# Substitutions in a nanobody against S-adenosylmethionine decarboxylase

The target was S-adenosylmethionine decarboxylase, an enzyme of polyamine synthesis, from a Paracoccaceae bacterium.

Target sequence: MHSHILLKATLDASNPLLTNTVFGSSFLIEWIRMNGMNIIGKPVMHKFETQKDCVNKPGGISGIALLCESHVSIHTYPEIQTIYADMFSCKILDKEKNLSFIKRYEPKSMDFDLIFRN

Starting nanobody: DVQLVESGGGLVNPGGSLRLSCAASGRISSDDVRGWFRQAPGKEREFVVAINWEDIVYDAVSLEGRFTISRDNAKNTVYLQINSLRPEDTAVYYCASGPRAESPLIWKAKYYDYWGQGTLVTVSS

The site comprised target helix residues P16, V22, F23, S26, F27, E30, R33, R104 and Y105, and loop residues S14, N15, N20 and E106. The nanobody approached it with CDR2 and CDR3. Numbering is sequential along each chain, rather than by an antibody scheme.

All structures and outcomes here were predicted by computation, and none was tested experimentally. Each candidate was built on, and compared with, the incumbent: the best design so far. Residues belong to the nanobody unless marked as the target's.

## V57→N, D59→Y and K108→S

These substitutions were predicted to weaken binding greatly, and the starting design stayed. V57 had grazed target V22, D59 had hydrogen-bonded to target N20, and K108 had formed a salt bridge with target E106. Serine cannot replace that charge, but the candidate had no reliable placement from which to judge individual losses.

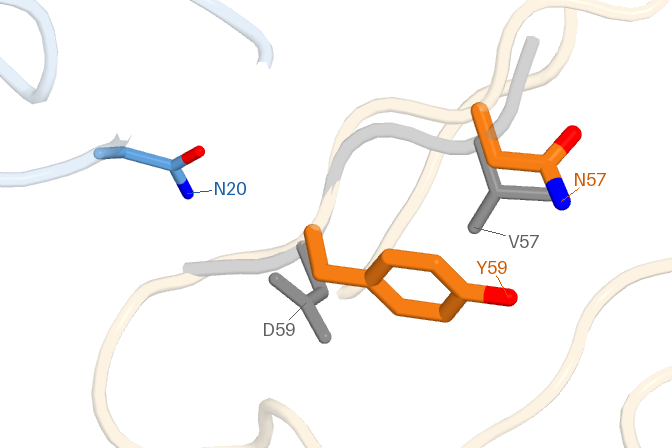
D59→Y and V57→N beside target N20, with old side chains gray, new ones orange and target residues blue. Only one of the repeated predictions is pictured each time, with dashes for its possible hydrogen bonds; a bond that most other predictions lack is treated as absent in the text.

## V33→A, V57→I and P104→A

The modelled interface improved greatly, making this candidate the incumbent. Position 33 in CDR1 made no steady contact either way, and I57 grazed target V22 as valine had. In CDR3, proline had packed against target R104 and Y105, whereas alanine kept only the tyrosine. Removing proline may have relaxed the loop, though the contacts did not explain the gain.

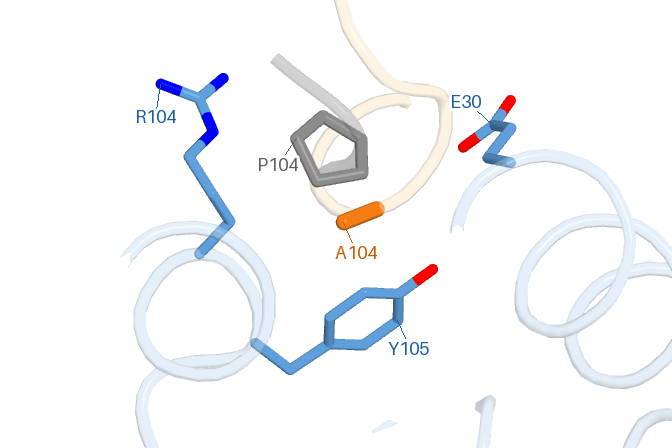
P104→A with target E30, R104 and Y105.

## S103→R and A104→W

This pair was predicted to diminish binding sharply and was discarded. S103 had hydrogen-bonded to target E30 through backbone and side chain, while A104 had rested on target Y105. No dependable pose emerged, perhaps because two bulky neighbors could not fit where small residues had sat.

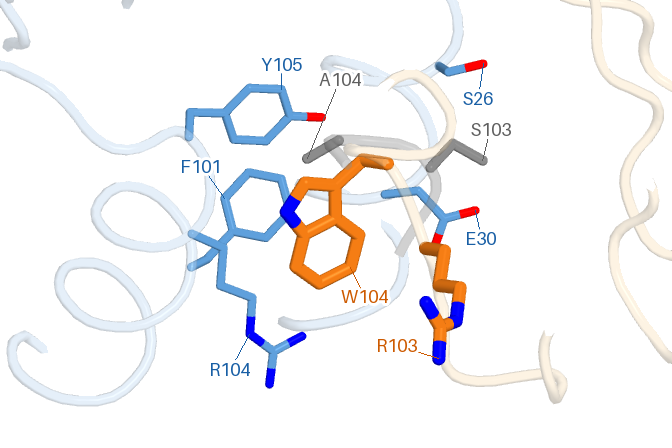
A104→W and S103→R amid target S26, E30, F101, R104 and Y105.

## S103→R and W107→F

The candidate was predicted to bind far more weakly, so the incumbent stood. R103 lost serine's hydrogen bonds and brought positive charge near target R33. W107 had covered target S14, N15, P16 and F23, and the smaller phenylalanine gave up S14. New packing of A104 against target S26 and F27 evidently did not compensate.

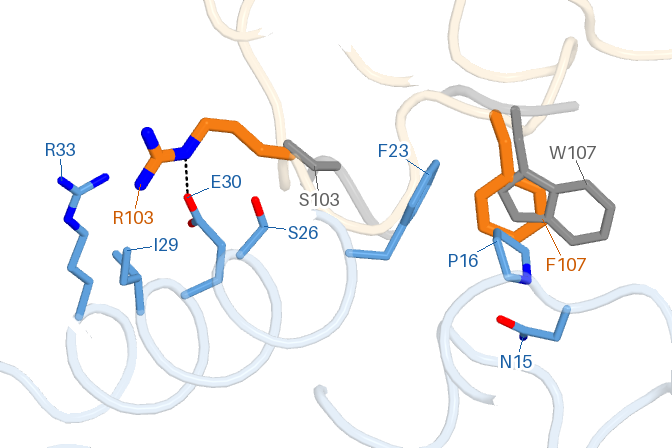
W107→F and S103→R with target N15, P16, F23, S26, E30 and R33.

## S103→R and A104→L

The modelled interface deteriorated severely, and neither substitution was kept. Yet R103 formed a salt bridge with target E30, L104 packed against target F27, E30, F101 and Y105, and Y111 gained a hydrogen bond to target E106. Losing serine's hydrogen bonds and placing arginine near target R33 may have outweighed these additions.

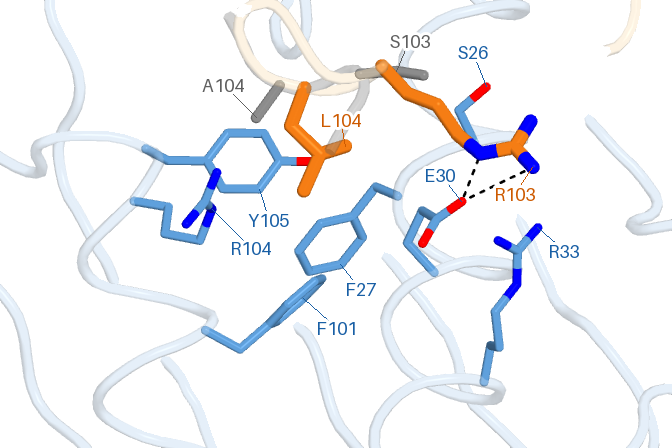
A104→L and S103→R among target F27, E30, R33, F101 and Y105.

## E54→I, E102→Y and W107→E

A large weakening of binding was predicted, leaving the incumbent in place. E54 and E102 had formed salt bridges with target R33 and R104, respectively. Both charges were removed, and a carboxylate replaced the tryptophan over the largely nonpolar target P16 and F23. Without a credible pose, the costs could not be separated.

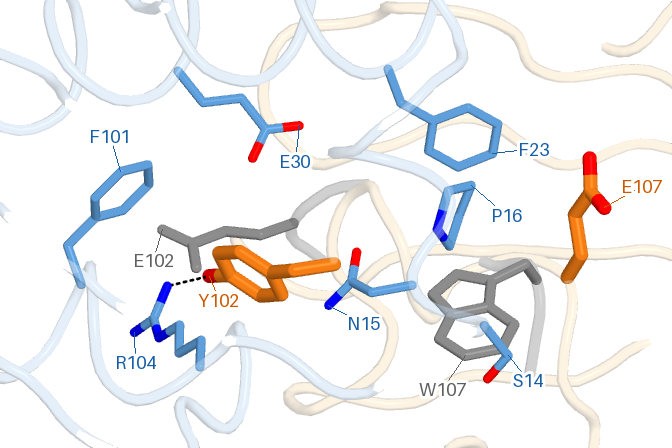
E102→Y and W107→E with target S14, N15, P16, F23 and R104.

## I56→F and D59→S

Predicted binding was essentially unchanged, and the incumbent was retained. F56 lost isoleucine's faint touch on target V22. S59 preserved the hydrogen bond to target N20, which used the backbone and so plausibly did not need aspartate. Elsewhere, S103 gained contacts with target F23 and Y105, while E102 approached the like-charged target E30.

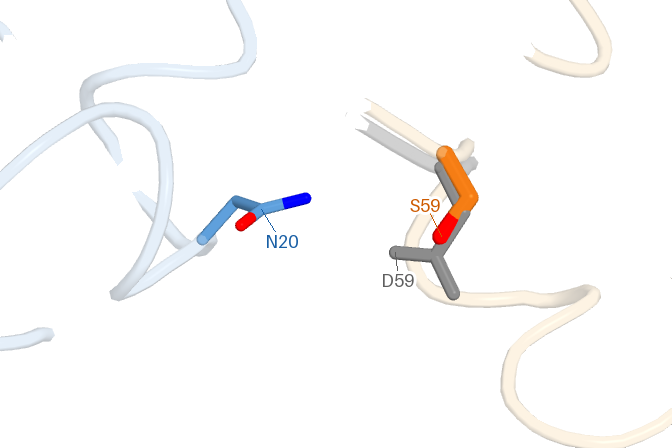
D59→S next to target N20.

## P99→V and L105→Y

These CDR3 substitutions were predicted to boost binding greatly and were carried forward. Position 99 made no steady contact before or after. L105 had only brushed target R104 and E106, but tyrosine packed against the arginine, a good partner for an aromatic ring. S103 also gained a hydrogen bond to target Y105, and Y111 one to target E106, suggesting that the pair had helped the loop settle.

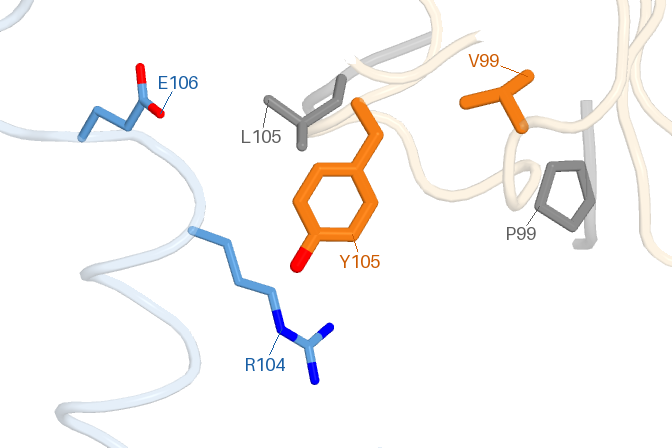
L105→Y and P99→V with target R104 and E106.

## E54→D, E102→Y and S103→D

Binding was predicted to weaken markedly, and the candidate was dropped. D54 lost a marginal contact with target R33, and Y102 lost the salt bridge to target R104. D103 packed on target S26 but exchanged serine's hydrogen bonds to target E30 and Y105 for likely repulsion from E30.

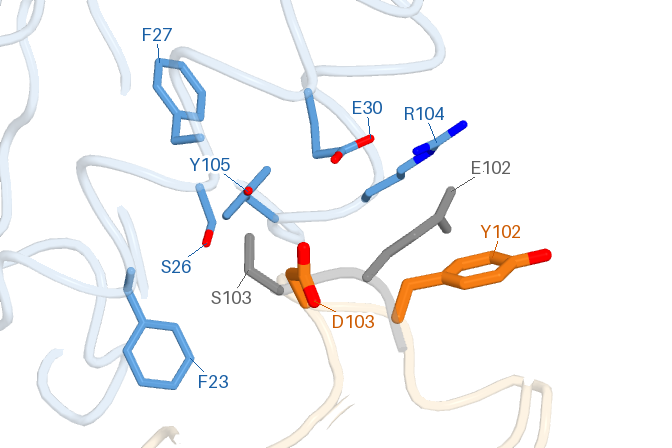
S103→D and E102→Y near target S26, E30, R104 and Y105.

## I57→L and W107→Q

This candidate was predicted to bind more weakly and was set aside. L57 grazed target V22 just as isoleucine had. Q107 retained only target P16 from tryptophan's broad footprint, and Y111 lost its hydrogen bond to target E106. The missing aromatic surface seemed the likelier cause.

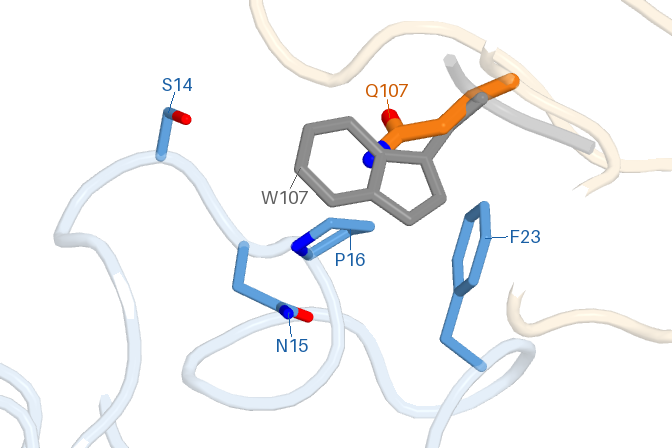
W107→Q over target S14, N15, P16 and F23.

## S103→D and Y111→F

The modelled interface deteriorated greatly, so the incumbent remained. D103 again lost serine's hydrogen bonds and sat near target E30, as E54 now did too, probably crowding negative charges together. F111 lacked the hydroxyl that had bonded to target E106.

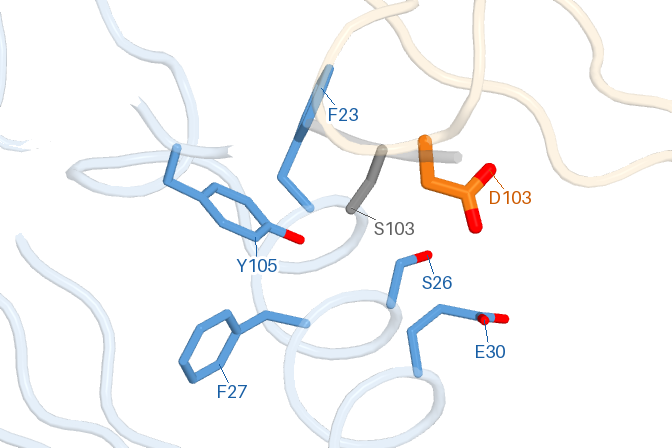
S103→D with target F23, S26, F27, E30 and Y105.

## I56→L and Y58→M

This CDR2 pair was predicted to diminish binding and was not adopted. Y58 had packed against target V22, F23 and S26 and hydrogen-bonded to the serine. Methionine kept only the hydrophobic partners. Firmer packing of L56 on target V22 and new contact between F47 and target F23 apparently fell short of replacing the loss.

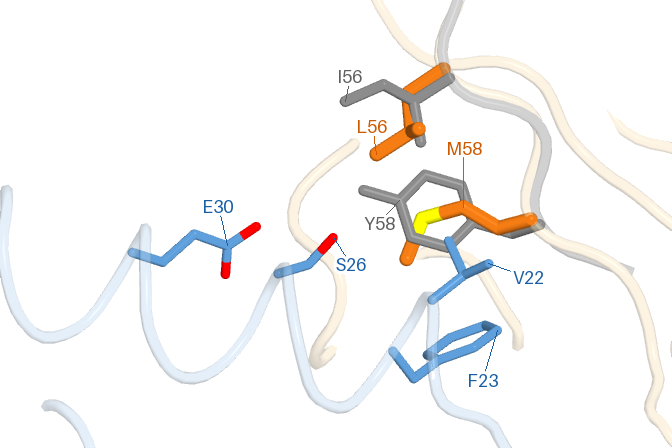
Y58→M and I56→L against target V22, F23, S26 and E30.

## Y58→L, E102→H and K108→Y

Much weaker binding was predicted, and the incumbent held. The substitutions removed Y58's ring and hydroxyl, along with the acid facing target R104 and a lysine facing target E106. The complex could not be modelled with confidence, leaving their separate effects unknown.

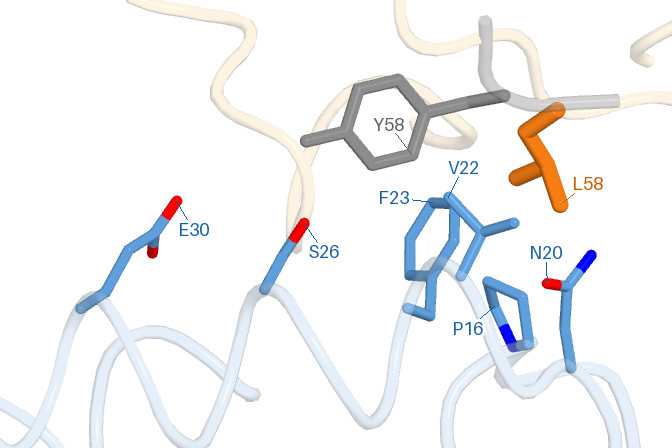
Y58→L with target P16, N20, V22, F23 and S26.

## G98→L and E102→P

The candidate was predicted to bind more tightly and became the incumbent. Neither glycine nor leucine at 98 made steady target contact. P102 surrendered the salt bridge to target R104 and only skimmed that residue and target E30. The contacts therefore offered no explanation, although replacing glycine and adding proline may have stiffened CDR3 in a suitable shape.

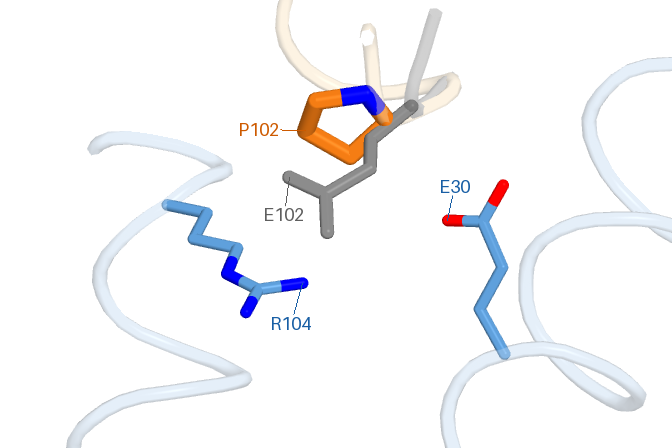
E102→P near target E30 and R104.

## A104→F, Y105→H and I106→F

This trio was predicted to weaken binding substantially and was rejected. F104 touched target R104 and Y105, as alanine had. However, H105 lost its packing on target R104, F106 lost isoleucine's contact with target F23, and S103 no longer bonded to target Y105. The added bulk may have displaced the loop.

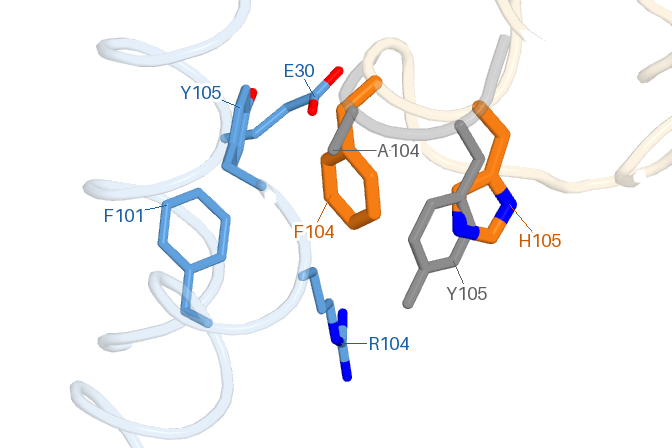
A104→F and Y105→H with target E30, F101, R104 and Y105.

## P102→A, Y105→Q and W107→F

The modelled interface deteriorated, and the incumbent was kept. A102 skimmed the same residues as proline. Q105 no longer packed on target R104, while F107 retained target P16 and F23 but lost S14 and N15. Reduced aromatic coverage was a plausible cause.

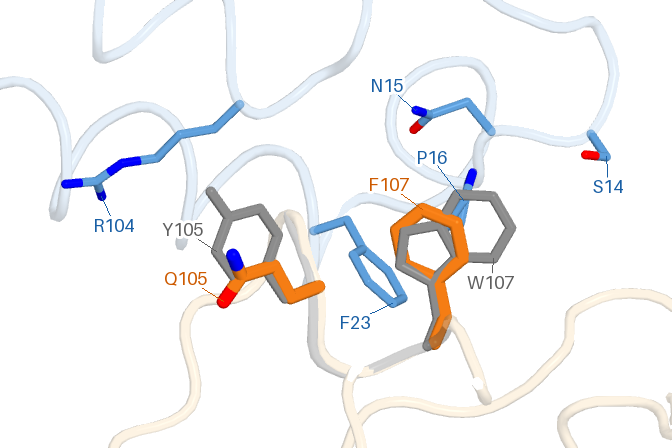
W107→F and Y105→Q with target S14, N15, P16, F23 and R104.

## The final design

The best design carried V33→A, V57→I, G98→L, P99→V, E102→P, P104→A and L105→Y. Its interface was modelled confidently, and it was predicted to bind far more tightly than the starting nanobody.

Final sequence: DVQLVESGGGLVNPGGSLRLSCAASGRISSDDARGWFRQAPGKEREFVVAINWEDIIYDAVSLEGRFTISRDNAKNTVYLQINSLRPEDTAVYYCASLVRAPSAYIWKAKYYDYWGQGTLVTVSS

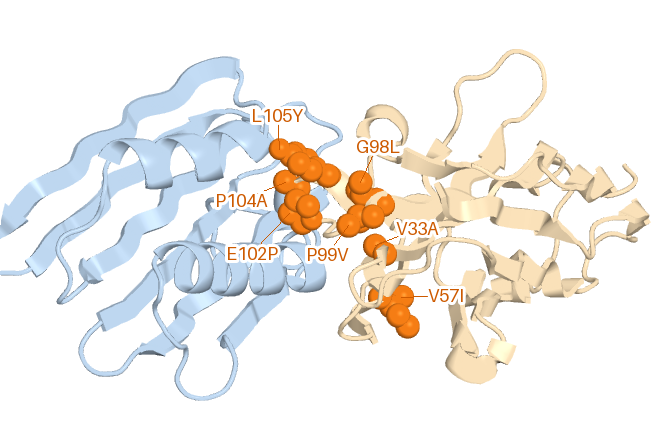
The final complex, with the target pale blue, the nanobody pale orange and substituted side chains as orange spheres.

## What this target wants

The predictions favored a hydrophobic cover for target F23, supplied by Y58, I106 and W107. Tyrosine at 58 also hydrogen-bonded to target S26, and tryptophan at 107 extended across target S14, N15 and P16. They favored small residues in the middle of CDR3, with S103 bonding to target E30 and Y105 and A104 packing closely, followed by tyrosine at 105 against target R104. Complementary polar groups completed the interface: E54 for target R33, and K108, K110 and Y111 for target E106. The salt bridge from 102 appeared dispensable when proline there accompanied L98.

The predictions argued against either charge at 103, bulk at 104, and smaller replacements for Y58, Y105 or W107. Because substitutions always came in groups, these preferences remained inferences from patterns across candidates.